# Reworking a minibinder for a SnoaL-like domain-containing protein

The target is a SnoaL-like domain-containing protein from Actinomycetes: MTTSNRRALLLSASIATGAALGLSTTASPGHAGPPGTPDGSPGGGRGRGREERNRQLVMAAFARQNSGGSFYDILADDVRWSIVNGRTYDSRAEFLAEGSAPILDRLRTILRMRPLQVWTDGDTVIVHFEADAVALDGLAYHNEYCWILRMRANQVFRVHAFLDMVAVANLVDRVKLPAGR

The starting minibinder is: MFDEFMERLNERMDERVREAAEAGRAPRNEDEAFEIFKELFRELEKEMGVDFYMNDEIIRILLRGYLDS

Predicted starting complex, target first:
Amino acid sequence: MTTSNRRALLLSASIATGAALGLSTTASPGHAGPPGTPDGSPGGGRGRGREERNRQLVMAAFARQNSGGSFYDILADDVRWSIVNGRTYDSRAEFLAEGSAPILDRLRTILRMRPLQVWTDGDTVIVHFEADAVALDGLAYHNEYCWILRMRANQVFRVHAFLDMVAVANLVDRVKLPAGR
Amino acid sequence: MFDEFMERLNERMDERVREAAEAGRAPRNEDEAFEIFKELFRELEKEMGVDFYMNDEIIRILLRGYLDS
């Protein structure tokens, strides 16, 4: 769709309800919108378009996690990931191997990550979410998270992860990994 | 999959809004647009056999992205 700003079109239709928009141009599907995009305005504030892009990228990562992919594909190779009352990891590879794998490898199902609230301030995205899975022992793993994500170049390069570390310890203590792990 | 889902959702929303406008019933505000967008979101989830576990607040955030694009 080549509409330059759908919000502006919505507001225009609301105000002028049927007046000027009663013309046959609205009956010309596909091209009834305004002429080509003027160089867009950033919508009333510096960085609002970037904030929307960052929010969309993070929500897409949650959607990937929930549909058979991985949230962590959004991470920069050199991401720094800090876990409350836990460790800091200094790369994507280190975090995946030593941070997330101990949890994920103990699960029978994907880890579902249900976003509850999202805030954006510049290049920072904050997500409050719940996560659920069935562990290898058949019992539930449930947790509640707040991730503070710093964005750069469409990737996450810094994370502060807050979650219930008692729930993590319980999972790790009660579920043994298969031999060779 | 989510990129394709959102592309299809946005196309459906464009079509639905255009049809409503032609009938003189364009959504008048963000709340009315949200009800349409949410309906389409849930319909498309069912058609594609996916569940993204997104609540009303998150879907409204996605609507705002649609409106500002």
């Amino acid at each position: 769709m080549t509409t330059s700003n759908r919000r502006a079109l919505l507001l225009s239709a609301s105000i002028a309800t049927g007046a000027a928009l009663g013309l046959s141009t609205t009956a010309s599907p596909g091209h009834a919108g305004p002429p080509g995009t003027p160089d867009g305005s950033p919508g009333g504030g510096r960085g609002r378009g970037r904030e929307e892009r960052n929010r969309q990228l993070v929500m897409a990562a949650f959607a990937r996690q929930n549909s058979g992919g991985s949230f962590y594909d959004i991470l920069a190779d050199d991401v720094r990931w800090s876990i409350v009352n836990g460790r800091t990891y200094d790369s994507r590879a280190e975090f995946l191997a030593e941070g997330s794998a101990p949890i994920l490898d103990r699960l029978r199902t994907i880890l579902r990550m249900r976003p509850l609230q999202v805030w954006t301030d510049g290049d920072t995205v904050i997500v409050h979410f719940e996560a659920d899975a069935v562990a290898l022992d058949g019992l539930a793993y449930h947790n509640e998270y707040c991730w503070i994500l710093r964005m750069r170049a469409n990737q996450v390069f810094r994370v502060h992860a807050f979650l219930d570390m008692v729930a993590v310890a319980n999972l790790v203590d009660r579920v043994k990994l298969p031999a060779g792990r | 999959m989510f990129d394709e889902f959102m592309e299809r959702l946005n196309e459906r929303m464009d079509e639905r809004v255009r049809e409503a406008a032609e009938a003189g019933r364009a959504p008048r505000n963000e709340d009315e647009a949200f009800e349409i967008f949410k309906e389409l979101f849930r319909e498309l989830e069912k058609e594609m056999g996916v569940d993204f576990y997104m609540n009303d607040e998150i879907i409204r955030i996605l609507l705002r992205g649609y409106l500002d694009s």

All structures and binding effects described here are computed, not measured.

## Helix 1 and the loop before helix 3

The first trial is F2A/M54A. The binder's F2, in helix 1, rests against the target's A60 and A63, and its loop residue M54 also covers A63. Does F2A/M54A cost us anything in binding? Yes, the predicted loss is large, and the variant cannot be placed reliably on the target. Small target alanines probably need larger hydrophobic partners to cover them, though the two mutations cannot be judged separately. The starting design remains the parent sequence, the best so far and the base for the next trial.

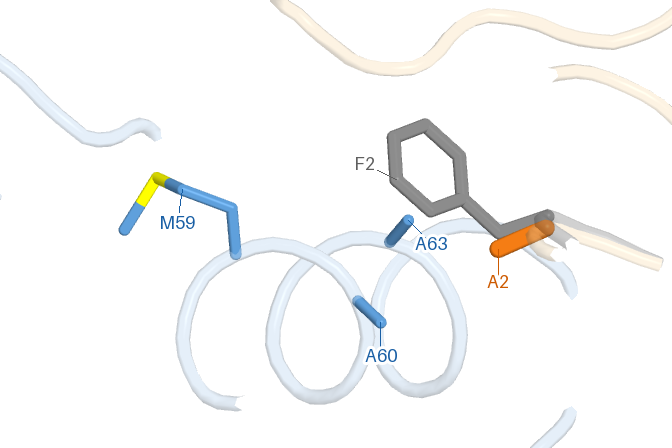
F2A, laid onto the parent's pose, with the old side chain in gray, the new one in orange and target residues M59, A60 and A63 in blue. Throughout, dashed lines are the polar contacts of just the one model drawn; the text follows the consensus of the predictions, so the two can differ.

The binder's loop residue Y53 lies against the target's N66, R112 and R114, while its R64, in helix 3, grazes target R7 and E52. Would Y53K/R64V tighten or loosen the grip? It is predicted to loosen it greatly. No dependable bound arrangement emerges. One plausible reason is that lysine brings a positive charge close to two target arginines. Both mutations are dropped.

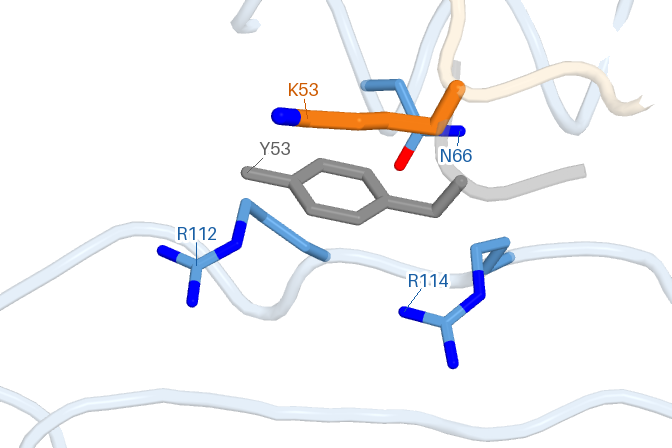
Y53K beside target residues N66, R112 and R114.

In helix 1, the binder's D14 forms a salt bridge with target R6, and in helix 3 its I58 nestles against target M59 and P115. Could D14E/I58V weaken the interaction? Yes, it is expected to weaken it severely, leaving the binder's position uncertain. Both mutations preserve the chemistry but change the reach, which suggests that at least one site is sensitive to side-chain length. The parent sequence stands.

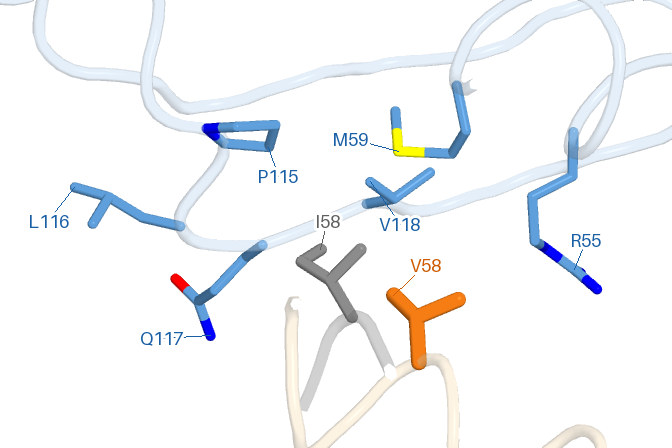
I58V, overlaid on the parent's pose, with target residues including M59, P115 and V118.

Y53G/E57Y removes the binder ring that lies against target N66, R112 and R114, and replaces a helix 3 glutamate that only brushes target L116 and Q117. Is this variant a stronger binder than the parent sequence, or a weaker one? A stronger one, by prediction.

The new Y57 leans on target Q117 and hydrogen bonds to the backbone of V118. G53 keeps only faint contact, but the binder's D51 gains a salt bridge and a backbone hydrogen bond with target R112. Tyrosine may supply a broader surface against the target strand while glycine lets the loop settle, though neither can take sole credit. Both join the parent sequence.

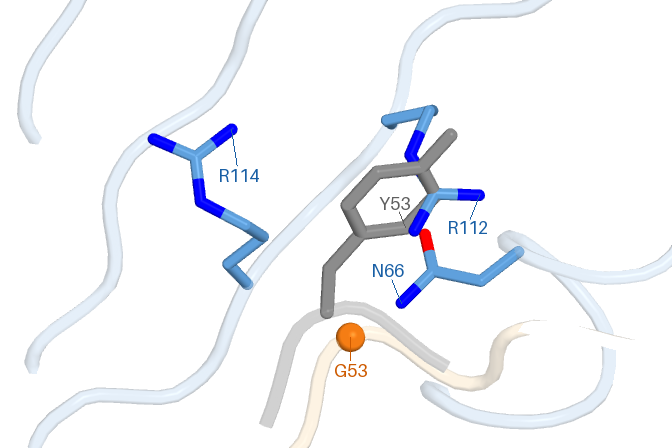
Y53G beside target residues N66, R112 and R114.

## The target's N-terminal helix and the binder's loops

The binder's V17, in helix 1, has no lasting target contact, whereas its loop residue N55 hydrogen bonds to the backbone of target L116. Does V17E/N55E cost us any binding? Yes, a great deal in the model. The binder shifts, bringing E17 against target L9 and giving Y66 a hydrogen bond to target R6, but E55 finds no steady partner. The lost backbone bond is a likely cause, since glutamate lacks asparagine's hydrogen-bond-donating amide. Neither mutation is kept.

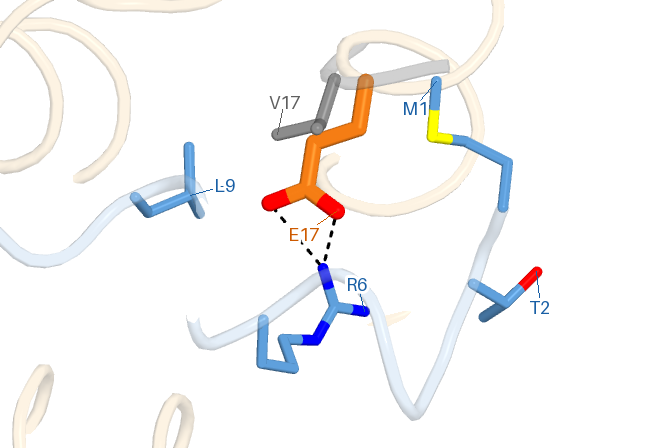
V17E near target residues M1, T2, R6 and L9, with the parent laid onto the variant's pose.

F2M/P27S changes the binder's ring over target A60 and A63, along with a loop proline that sits against target L10. Would it tighten or loosen the grip? Loosen it, according to the prediction. The binder adopts a different pose, in which neither M2 nor S27 holds a steady contact. Flexible methionine and polar serine may be poor substitutes for two rigid, nonpolar rings. The parent sequence is unchanged.

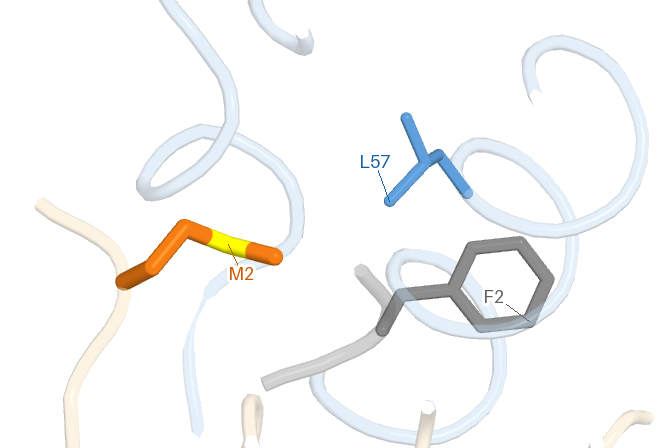
F2M and target residue L57, with the parent laid onto the variant's pose.

The binder's G53 skims target N66, R112, R114 and P115, and its Y66, in helix 3, lies along target R6. Could G53T/Y66E weaken the interaction? Yes, the computed binding is weaker, so the pair is set aside.

Locally, things look attractive: T53 meets target R112 and R114 and hydrogen bonds to the former, while E66 forms a salt bridge with target R6. But the pose shifts. The binder's P27 trades target L10 for hydrogen bonds to S12, its V17 reaches L10 as its A33 leaves, and its N55 loses the bond to target L116. Those losses may outweigh the gains.

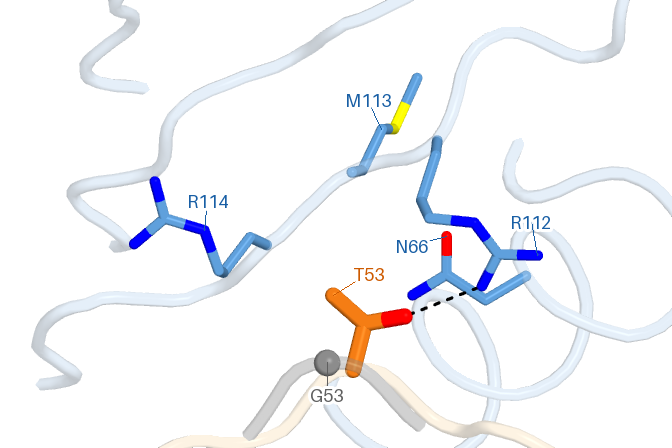
G53T among target residues N66, R112, M113 and R114.

V17D/P27K puts charges at two binder positions: V17, which has no regular target partner, and P27, which touches target L10. Which better describes this variant, a stronger binder than the parent sequence or a weaker one? A far weaker one is predicted, with no well-defined complex. As with P27S, removing proline may spoil the loop's shape or its nonpolar contact, although V17D could also contribute. Both are discarded.

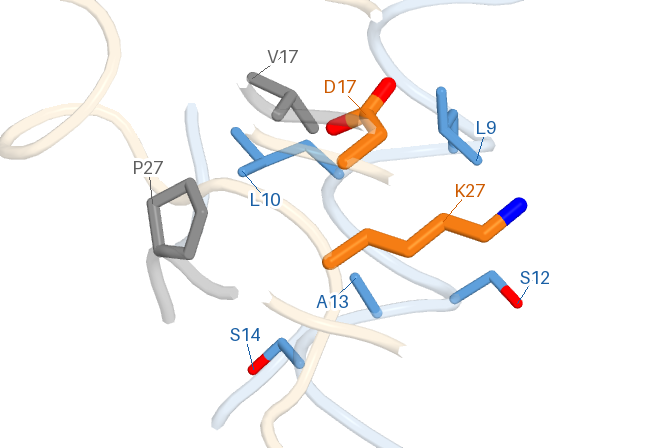
P27K and V17D, overlaid on the parent's pose, with target residues L9, L10, S12, A13 and S14.

The binder's N55 holds the backbone of target L116. Its L67, late in helix 3, fits against target R7 and L10 and shares a backbone hydrogen bond with R7. Does N55V/L67E cost us anything in binding? Yes, the modelled cost is heavy, and no trustworthy placement is found. Valine's side chain cannot hydrogen bond, and glutamate is a poor neighbor for leucine, so either mutation could be responsible. Neither carries forward.

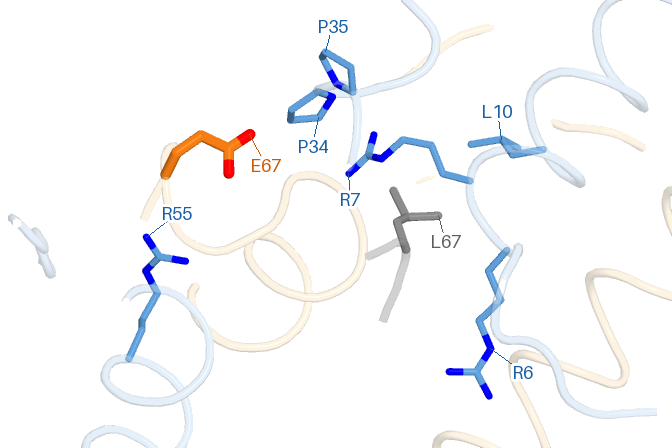
L67E, overlaid on the parent's pose, with target residues including R6, R7 and L10.

## Helix 3 and the surrounding contacts

The binder's loop residue N29 lightly touches target L10, and its G65, in helix 3, just reaches target E52 and Q56. Would N29M/G65H tighten or loosen the grip? It is expected to loosen it sharply, and the bound position is unresolved. Such faint original contacts explain little, though histidine might crowd a space that suits glycine. We stay with the parent sequence.

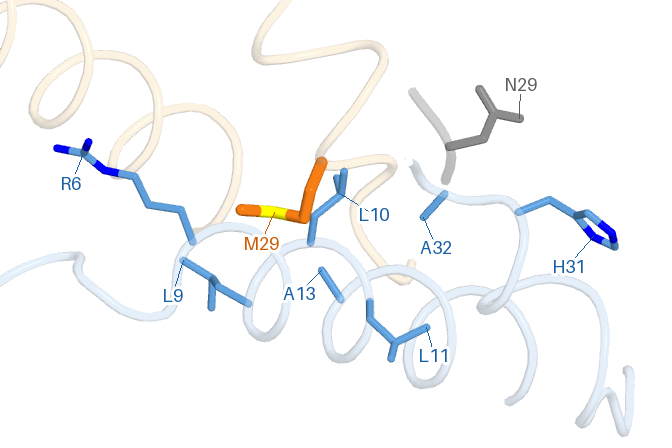
N29M, overlaid on the parent's pose, with target residues including L9, L10 and A13.

In helix 3, the binder's L62 makes glancing contact with target M59, while its terminal S69 hydrogen bonds to target R6. Could L62K/S69N weaken the interaction? Yes, predicted binding falls steeply, without a convincing docked structure. A charge beside hydrophobic M59 is probably unfavorable, and asparagine may not reproduce serine's bond. The pair is dropped.

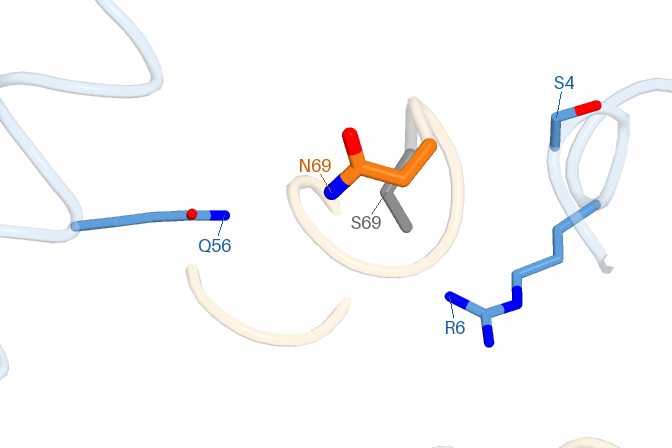
S69N, overlaid on the parent's pose, with target residues S4, R6 and Q56.

F2V/N29F shrinks the binder side chain covering target A60 and A63 and enlarges the one brushing target L10. Is the result a stronger binder than the parent sequence, or a weaker one? Much weaker in the model, and it cannot be positioned with any certainty. Alanine, methionine and valine at position 2 have all appeared in poorer variants. That hints that the flat ring matters, although each came with a second mutation. F2 and N29 stay.

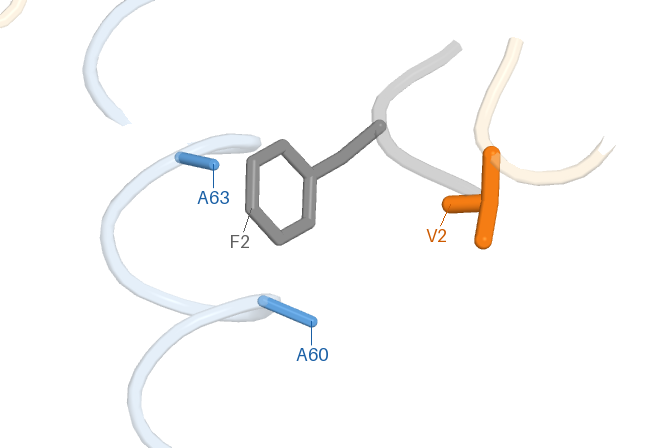
F2V, overlaid on the parent's pose, with target residues A60 and A63.

G53N/L62I alters two of the binder's light contacts, G53 near target N66, R112, R114 and P115, and L62 near target M59. Does it cost us any binding? Yes, the computed loss is large, and neither mutation is retained.

N53 settles against target N66, R112 and R114 and bonds to the M113 backbone, while binder V17 and Y57 gain contacts with target L10 and L116, respectively. However, I62 loses target M59, F52 loses target S67, A33 loses target L10, and N55 no longer bonds to target L116. That bond also vanishes in the G53T variant, yet exists with the original Y53, so small polar side chains here may pull the loop out of position.

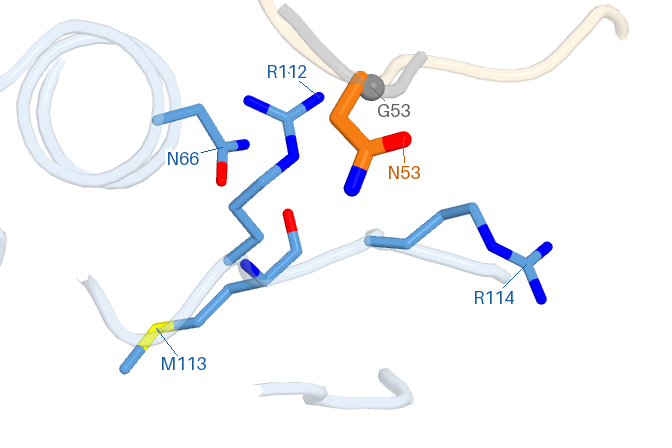
G53N among target residues N66, R112, M113 and R114.

The binder's E22, in helix 1, has no consistent target contact, and its L62 only just meets target M59. Would E22R/L62F tighten or loosen the grip? It is predicted to tighten it greatly.

The new ring presses against target M59 and A60. Binder V50 now reaches target S67, and binder M54 meets P115 and the target's own F62, although A33 lets go of target L10. Phenylalanine probably fills a hydrophobic space that leucine and isoleucine underfill and lysine does not suit. R22 gains no steady contact, but an indirect contribution cannot be excluded. Both mutations enter the parent sequence.

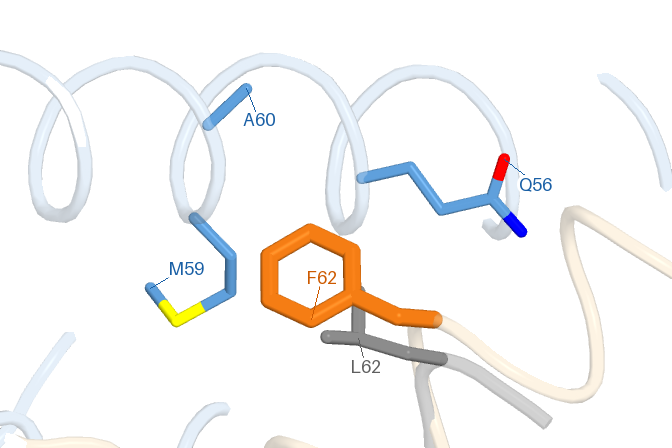
L62F beside target residues Q56, M59 and A60.

The binder's R18, in helix 1, has no stable partner on the target, while its D68, at the end of helix 3, forms a salt bridge with target R7. Could R18L/D68Y weaken the interaction? Yes, weaker binding is predicted. L18 remains unengaged, Y68 merely grazes R7, and the binder's L67 no longer lies against that arginine. Losing the charge pair is the simplest explanation. The parent sequence stands.

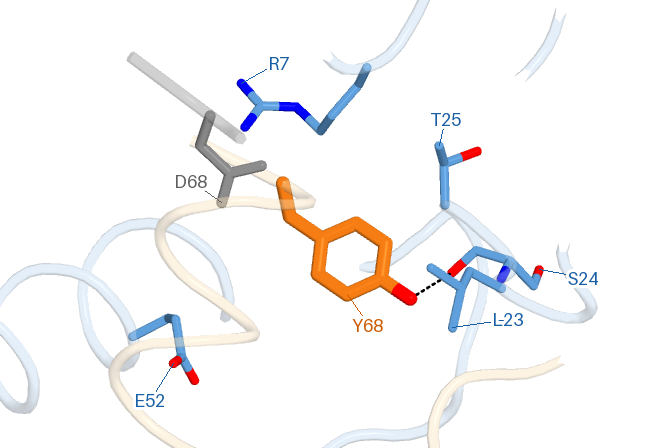
D68Y with target residues including R7 and E52.

The binder's loop residue V50 touches target S67, and its I61, in helix 3, sits among target R55, Q56 and V118. Which better describes V50F/I61E, a stronger binder than the parent sequence or a weaker one? A far weaker one, as modelled, so it is not kept.

F50 still meets target S67, E61 forms a salt bridge and a backbone hydrogen bond with target R55, and binder I58 gains target Q117 and V118. Yet binder positions 57 and 61 both lose their packing against V118, and binder F62 loses target A60. The salt bridge apparently cannot repay the disturbance to this largely nonpolar cluster.

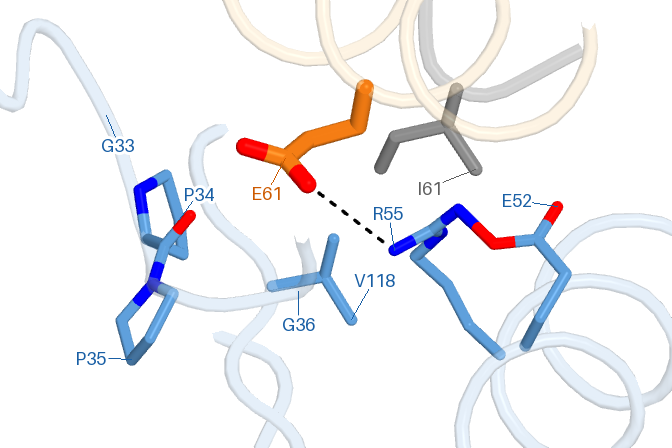
I61E with target residues including E52, R55 and V118.

## The whole interface

The best design carries E22R/Y53G/E57Y/L62F. It has a confidently modelled interface and is predicted to bind far better than the starting design.

Its sequence is: MFDEFMERLNERMDERVREAARAGRAPRNEDEAFEIFKELFRELEKEMGVDFGMNDYIIRIFLRGYLDS

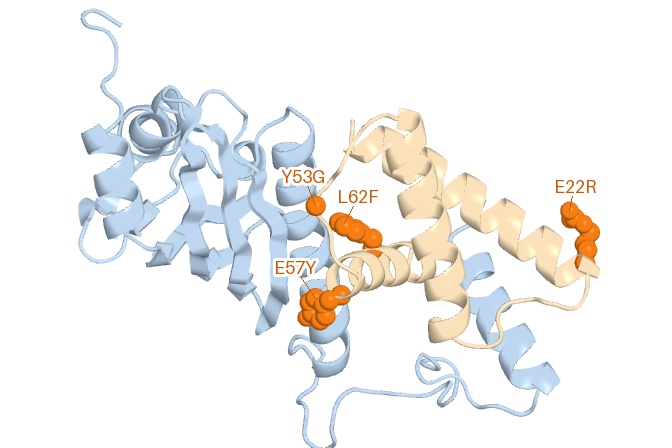
The final complex, with the target in pale blue, the binder in pale orange and side chains that differ from the start as orange spheres.

Because mutations came in pairs, the preference at any one position is an inference. The predictions favor a hydrophobic face on binder helix 3: tyrosine at 57 to cover target Q117 and bond to the V118 backbone, isoleucines at 58 and 61, and phenylalanine at 62 over target M59 and A60. Beside it, they favor keeping the bulky binder residues F2, F52 and M54 around target A63.

In the binder's loop, they favor D51 paired with target R112, glycine at 53, and asparagine at 55 to hold the target's L116 backbone. At the target's N-terminal helix, they favor nonpolar binder residues P27 and L67 against L10, and binder aspartates at 14 and 68 opposite R6 and R7.

They argue against shrinking the hydrophobic anchors, replacing them with charges, or adding polar contacts at the expense of N55's backbone bond. A new hydrogen bond or salt bridge seems worthwhile only when the surrounding fit survives.